The target was an ArsR family transcriptional regulator from Cardiobacteriaceae.

Target sequence: MMQDAVRAYRRRAILSLLEYDSDYRLSLDMLDLCLEQTGQNITYDQLQTEIAWLEEQGYISRSHPSPNLTMVTLTDRGLEIARGKARAHGIRDLRPSELRDIEARR

Starting binder sequence: NPKEELREFKRQKKDGLRKIRKLVKRPETKEEKKVMIRDARFLIKLHRLNYPKFSPEMRIVFDKFVKKVEKELKKLQ

A model of the two together, with the target as the first chain:
Amino acid sequence: MMQDAVRAYRRRAILSLLEYDSDYRLSLDMLDLCLEQTGQNITYDQLQTEIAWLEEQGYISRSHPSPNLTMVTLTDRGLEIARGKARAHGIRDLRPSELRDIEARR
Amino acid sequence: NPKEELREFKRQKKDGLRKIRKLVKRPETKEEKKVMIRDARFLIKLHRLNYPKFSPEMRIVFDKFVKKVEKELKKLQ
């Protein structure tokens, strides 16, 4: 409960990283590293919890091209949320500056 | 405080390189190696988004980080 805001920020950070990728997907290991390198203080277990939540909502999907590799990909719905086309309960809203940055890259 | 910011940036890049060195040892198949390479290129792309905002000293640290990451990726090719 007291961690709801922290989880909402983490979920937004995950979607934003995936949206920035040209194929809208990253390995779970690289997603973990990128979150750390951008200042998100998240453990691997916490990341997996948020990934499971996002998948349950239909915003991402996981695939396992090999036993040692988990890929995380935005769904069509996840991409809409990542770009601010729709809002989602449990995910931090995009700030106006973030929306402008997304549109400027397109 | 700029000196404190630079110190933290250096620590962050050092930790990131350590993790990349561990991650480049995990791929066993050609497909796993391709994913590692594309993911590492994404990491560099992500940092370049903020490059204009880096101080000159931070840019030097980042440029060295990129060179070291690229050196690690050559081990996969």

Every structure and binding outcome described here was predicted by computation rather than measured.

## Design 1

Leu23Val + Glu32Trp + Asp39Asn + Phe42Leu scored far below the starting binder, which remained the parent. Val23 no longer reached target Asp29, Trp32 gave up a hydrogen bond to target Ser66, and Asn39 bonded to the backbone of target Ser27 but not its side chain. Leu42 lost the aromatic ring's contacts with target Leu17 and Cys34. Any of these losses could have contributed.

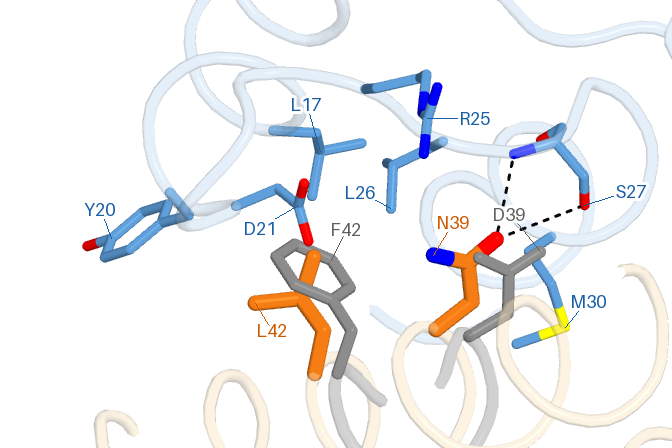
Phe42Leu and Asp39Asn near target Leu17, Tyr20 and Ser27, with old side chains gray, new ones orange and target residues blue. Here and below, any dashes link polar atoms that lie close in one sampled model; the text goes by what most predictions agree on, which may be fewer bonds.

## Design 2

Gln12Leu + Gly16Ala was expected to enhance affinity and became the parent. In the binder's first helix, Leu12 kept a backbone hydrogen bond to target Gln37 but shed glutamine's other contacts. Ala16 rested against that same residue, which glycine had only grazed. The added methyl group may have improved both packing and helix stability, although neither substitution was tested alone.

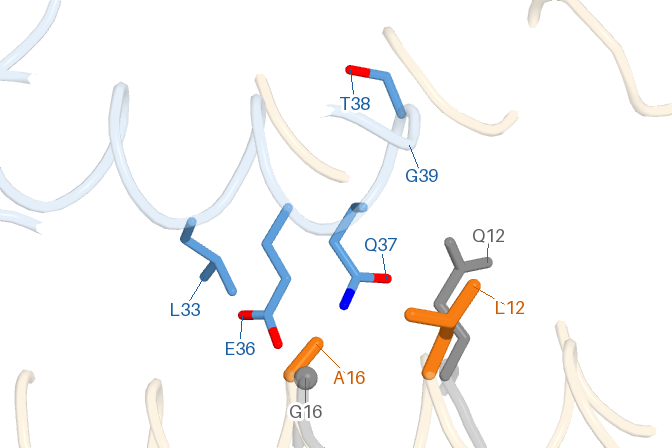
Gln12Leu and Gly16Ala beside target Leu33 and Gln37.

## Design 3

Arg26Lys + His47Leu was strongly disfavored by the calculation. Lys26 failed to keep arginine's salt bridge to target Asp29, and Leu47, in the second helix, lost histidine's contact with target Gln37. Binder residues 12, 13 and 16 also let go of that glutamine, suggesting a disturbance that spread beyond the substituted sites.

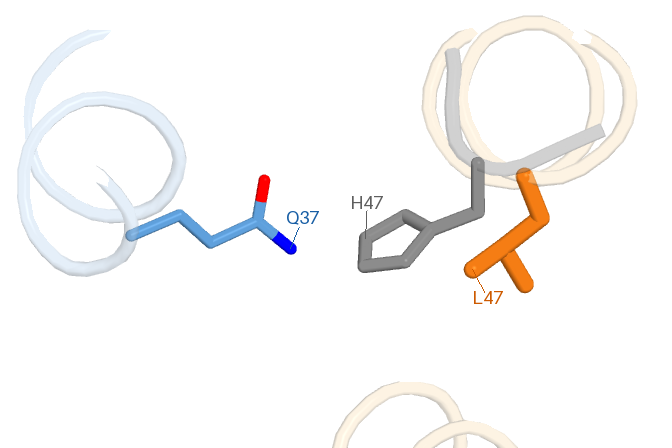
His47Leu beside target Gln37.

## Design 4

Leu23Met scored above the parent and was carried forward. Leucine had lain against target Asp29, and methionine kept this contact while also reaching target Met30. Its longer, flexible side chain probably fitted the surface of the target helix better.

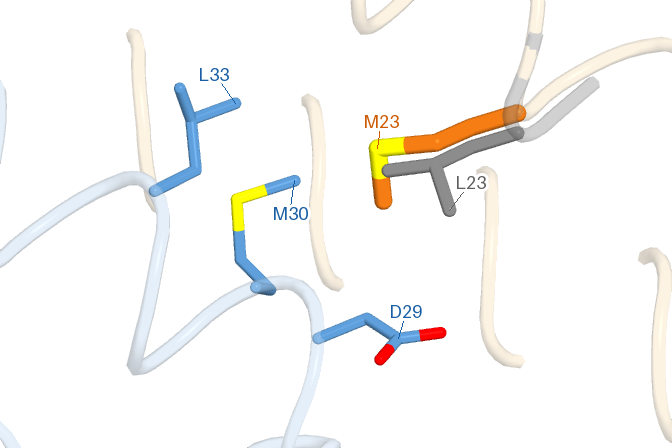
Leu23Met near target Asp29, Met30 and Leu33.

## Design 5

Leu12Phe + Ala40Ile was expected to reduce affinity. Phe12 leaned on target Gln37 without the earlier backbone hydrogen bond, and binder Lys13 and Ala16 lost their contacts there. Ile40, like alanine, only brushed target Met30. The extra bulk apparently offered too little in return.

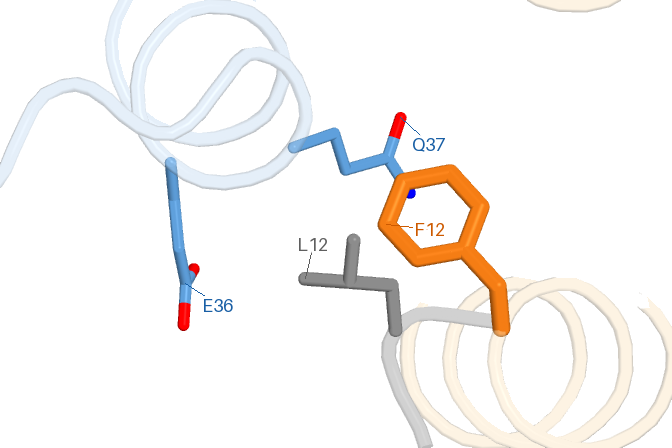
Leu12Phe beside target Glu36 and Gln37.

## Design 6

Arg38Gln + Asp39Tyr was predicted to be severely damaging. From the binder's second helix, Arg38 had formed salt bridges with Asp21 and Asp23 in a target loop. Neutral Gln38 could offer hydrogen bonds but no charge pairing. Tyr39 lay against target Met30 and Leu33 but lost aspartate's hydrogen bond to target Ser27, so both substitutions removed polar interactions that plausibly mattered.

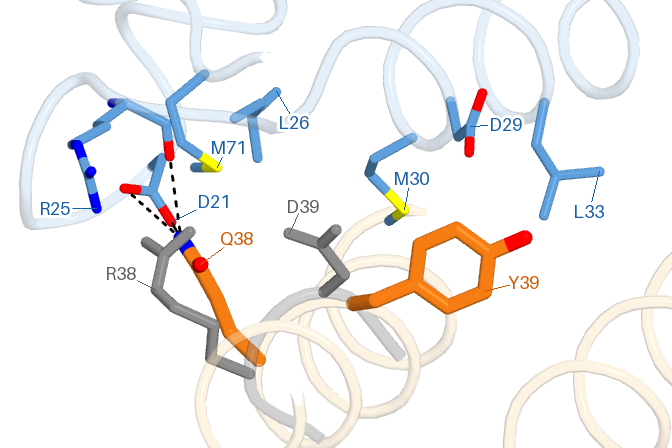
Arg38Gln and Asp39Tyr among target Asp21, Arg25, Met30 and Leu33.

## Design 7

Arg38Lys was predicted to be tolerated, but did not displace the parent. Lysine preserved the salt bridges to target Asp21 and Asp23 and the hydrogen bond to the backbone of target Arg25. Positive charge thus seemed more important here than arginine's particular shape.

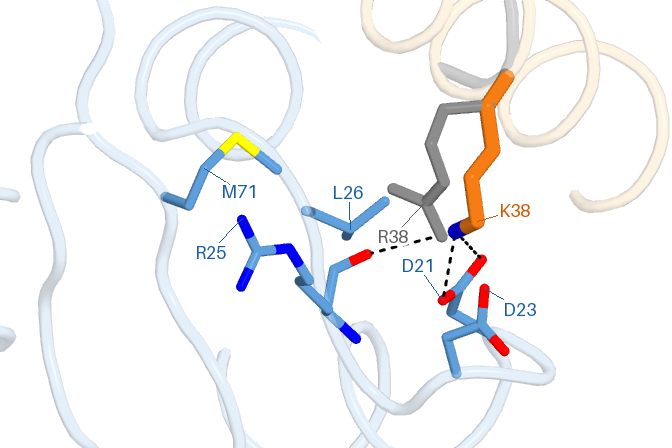
Arg38Lys with target Asp21, Asp23 and Arg25.

## Design 8

Lys13Met + Ala16Leu scored about level with the parent and was not retained. Met13 lost lysine's hydrogen bond to target Gln37, while the larger Leu16 extended its packing to target Leu33. The gain and the loss may have offset each other.

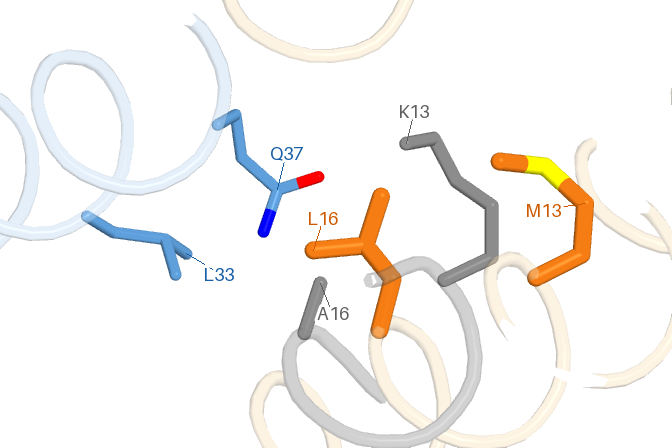
Ala16Leu and Lys13Met near target Leu33 and Gln37.

## Design 9

Ile20Arg + Phe42Leu was expected to reduce affinity sharply. Phe42 had nestled among target Leu17, Tyr20, Asp21, Leu26 and Cys34, whereas Leu42 met only target Tyr20 and Met30. Arg20 replaced a glancing contact with target Leu33 by a salt bridge to target Glu36, and the binder shifted position. New charge pairs apparently could not make up for the lost packing, though either substitution might have driven the shift.

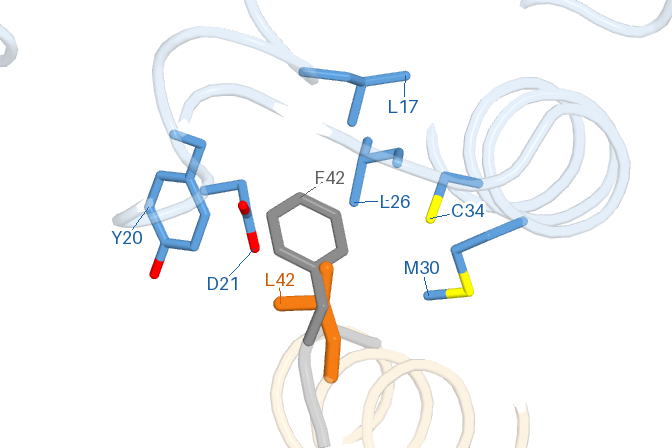
Phe42Leu among target Leu17, Tyr20, Leu26, Met30 and Cys34.

## Design 10

Leu12Met + Pro27Ala + His47Leu + Met58Gln was favored by the calculation and became the parent. Met12 added packing against target Gln37 to the existing backbone hydrogen bond, and Leu47 maintained histidine's contact with that residue. Positions 27, in a loop, and 58, in the third helix, had no lasting target contact before or after.

Elsewhere, binder Asp39 gained a hydrogen bond to the backbone of target Ser27, and binder Leu43 reached target Met30 and Leu33. The second helix may have seated better, but no single substitution could be credited. His47Leu, also present in Design 3, was evidently acceptable in this setting.

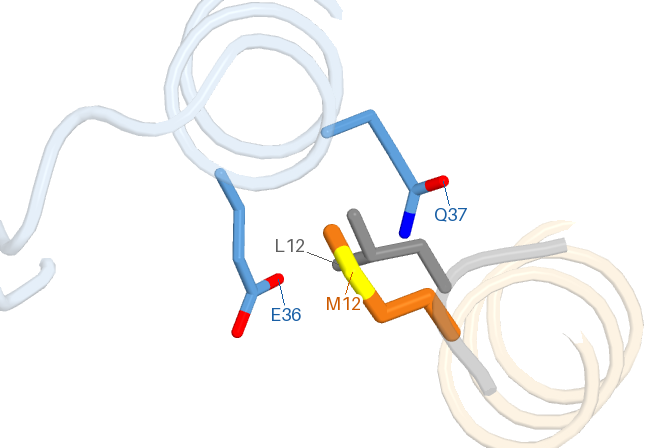
Leu12Met beside target Glu36 and Gln37.

## Design 11

Asp39Glu was predicted to be neutral, leaving the parent in place. Glutamate preserved the hydrogen bonds to target Ser27 and added packing there and on target Leu26, while binder Ile20 and Leu43 lost some packing. The site seemed to accept a carboxylate on either length of side chain.

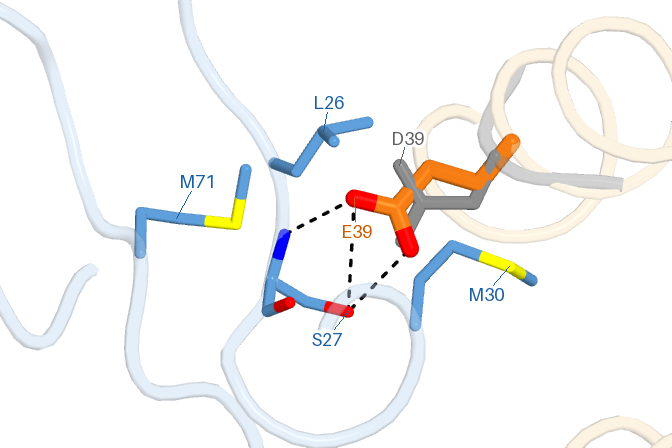
Asp39Glu with target Leu26, Ser27 and Met30.

## Design 12

Met12Gln scored much like the parent and was not adopted. Restoring the original glutamine removed methionine's packing on target Gln37 but preserved the backbone hydrogen bond. That packing was therefore unlikely to explain the gain in Design 10 on its own.

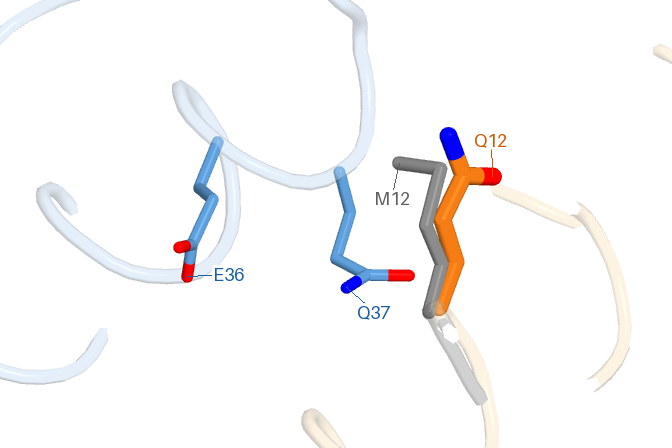
Met12Gln beside target Glu36 and Gln37.

## Design 13

Asp39Glu + Leu46Ile was predicted to be tolerated, and the parent stood. Glu39 again held target Ser27. Ile46 stayed against target Leu17 and Tyr20 but lost leucine's reach to target Cys34 and Thr38, suggesting that those contacts were dispensable in this combination.

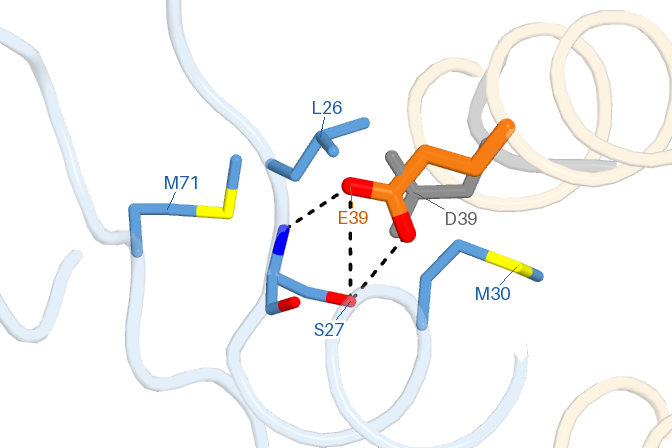
Asp39Glu near target Leu26, Ser27, Met30 and Met71.

## Design 14

Asp15Glu + Glu31Ser + Asp39Val + Leu46Lys scored far below the parent. Neither Glu15 nor Ser31 engaged the target steadily. Val39 still touched target Met30 but lost the hydrogen bonds to target Ser27. Lys46 kept the same partners as the tolerated isoleucine, target Leu17 and Tyr20, but brought a charge to this hydrophobic patch. That charge and the missing hydrogen bonds were both plausible causes.

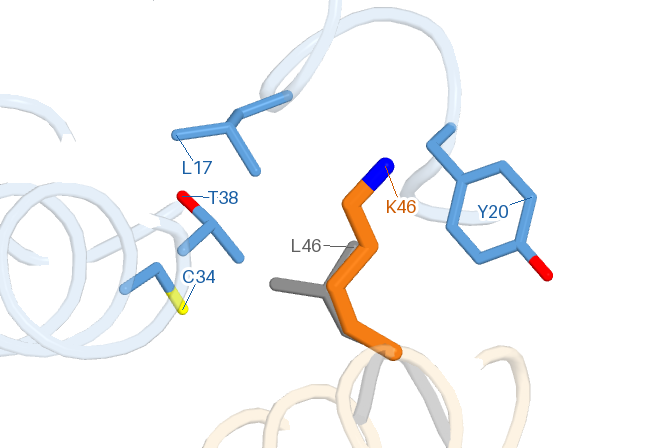
Leu46Lys among target Leu17, Tyr20, Cys34 and Thr38.

## Design 15

Lys13Gln + Lys19Glu + Phe42Tyr + Lys45Ala was expected to leave affinity about unchanged and was not kept. Tyr42 preserved most of the ring's packing and formed a hydrogen bond to the backbone of target Leu17. Gln13 lost the hydrogen bond to target Gln37, Glu19 the salt bridge to target Glu36, and Ala45 most of the contact with target Tyr20. Either these lysines contributed little or the tyrosine compensated.

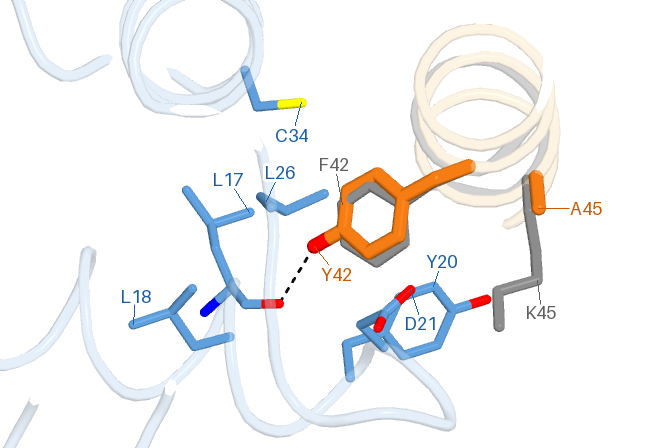
Phe42Tyr and Lys45Ala near target Leu17, Tyr20 and Leu26.

## Design 16

Met23Tyr scored on a par with the parent, which was retained. Tyrosine stayed against target Asp29 but lacked the contact methionine now made with target Leu33. The position appeared to have room for a ring without profiting from it.

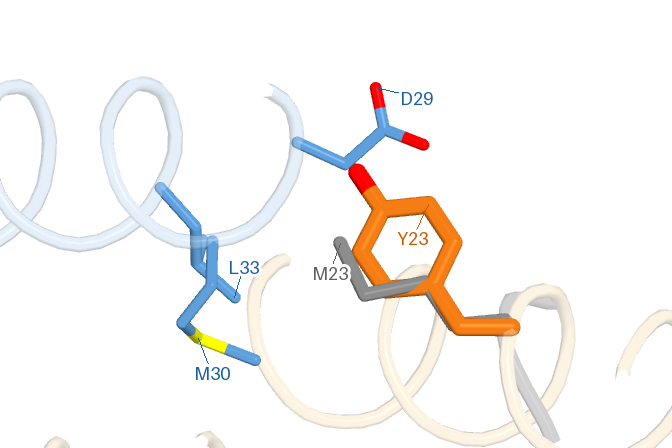
Met23Tyr near target Asp29, Met30 and Leu33.

## Design 17

Lys19Tyr + Ile20Gln + Glu32Gly + Phe42Thr was heavily disfavored by the calculation. No reliable binding arrangement emerged, so new contacts could not explain the result. In the parent, Lys19 and Ile20 had touched target Leu33, Glu32 had bonded to target Ser66, and Phe42 had occupied the patch around target Tyr20. Small, polar threonine was probably a poor replacement for that ring, but its effect was not isolated.

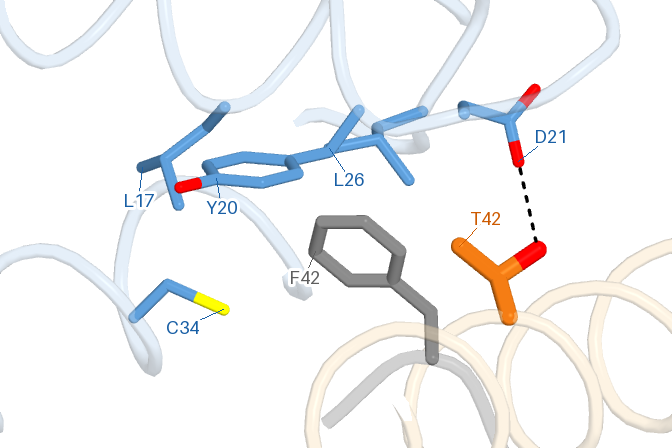
Phe42Thr with target Leu17, Tyr20, Leu26 and Cys34.

## Design 18

Lys13Gln + Ala16Arg + Lys19Arg + Arg38Tyr was predicted to be highly damaging. Arg16 gained a hydrogen bond to target Gln37 as binder residues 12 and 13 lost theirs, and Arg19 added a salt bridge to target Asp32. Tyr38 hydrogen-bonded to target Asp21 and Asp23 but could not balance their charge. As in Design 6, losing the cation was a likely contributor.

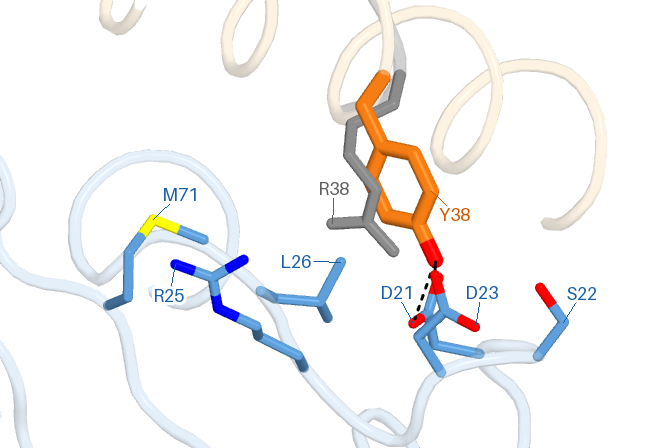
Arg38Tyr with target Asp21, Asp23 and Arg25.

## What the predictions favored

Design 10 was the best overall and scored far above the starting binder. Relative to that start, it carried Gln12Met + Gly16Ala + Leu23Met + Pro27Ala + His47Leu + Met58Gln, and its interface was predicted with confidence.

Final binder sequence: NPKEELREFKRMKKDALRKIRKMVKRAETKEEKKVMIRDARFLIKLLRLNYPKFSPEQRIVFDKFVKKVEKELKKLQ

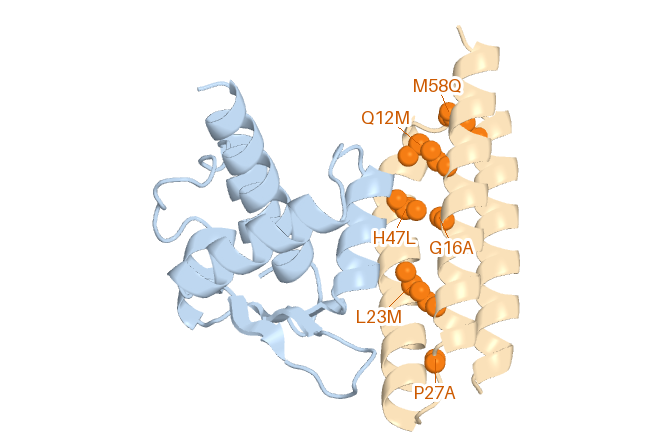
The final complex, with the target pale blue, the binder pale orange and side chains that differ from the start as orange spheres.

The predictions favored an interface centered on the binder's second helix. Position 38 suited a cation, arginine or lysine, facing target Asp21 and Asp23. Position 39 suited a carboxylate, aspartate or glutamate, bonded to target Ser27. The hydrophobic patch around target Leu17 and Tyr20 was best served by phenylalanine or tyrosine at binder position 42 and leucine or isoleucine at 46.

The first helix, lying along target Asp29, Leu33 and Gln37, was more permissive. Methionine was preferred to leucine at position 23, with tyrosine about as good. Alanine or leucine was accepted at 16, and methionine, leucine or glutamine at 12, whereas the design with phenylalanine there scored lower.

The calculations argued against removing the charge at binder position 38, the carboxylate at 39 or the ring at 42, and against placing a charge at 46, although each of these changes was seen only alongside others. Extra salt bridges from the first helix did not rescue designs that had lost the cation or the ring.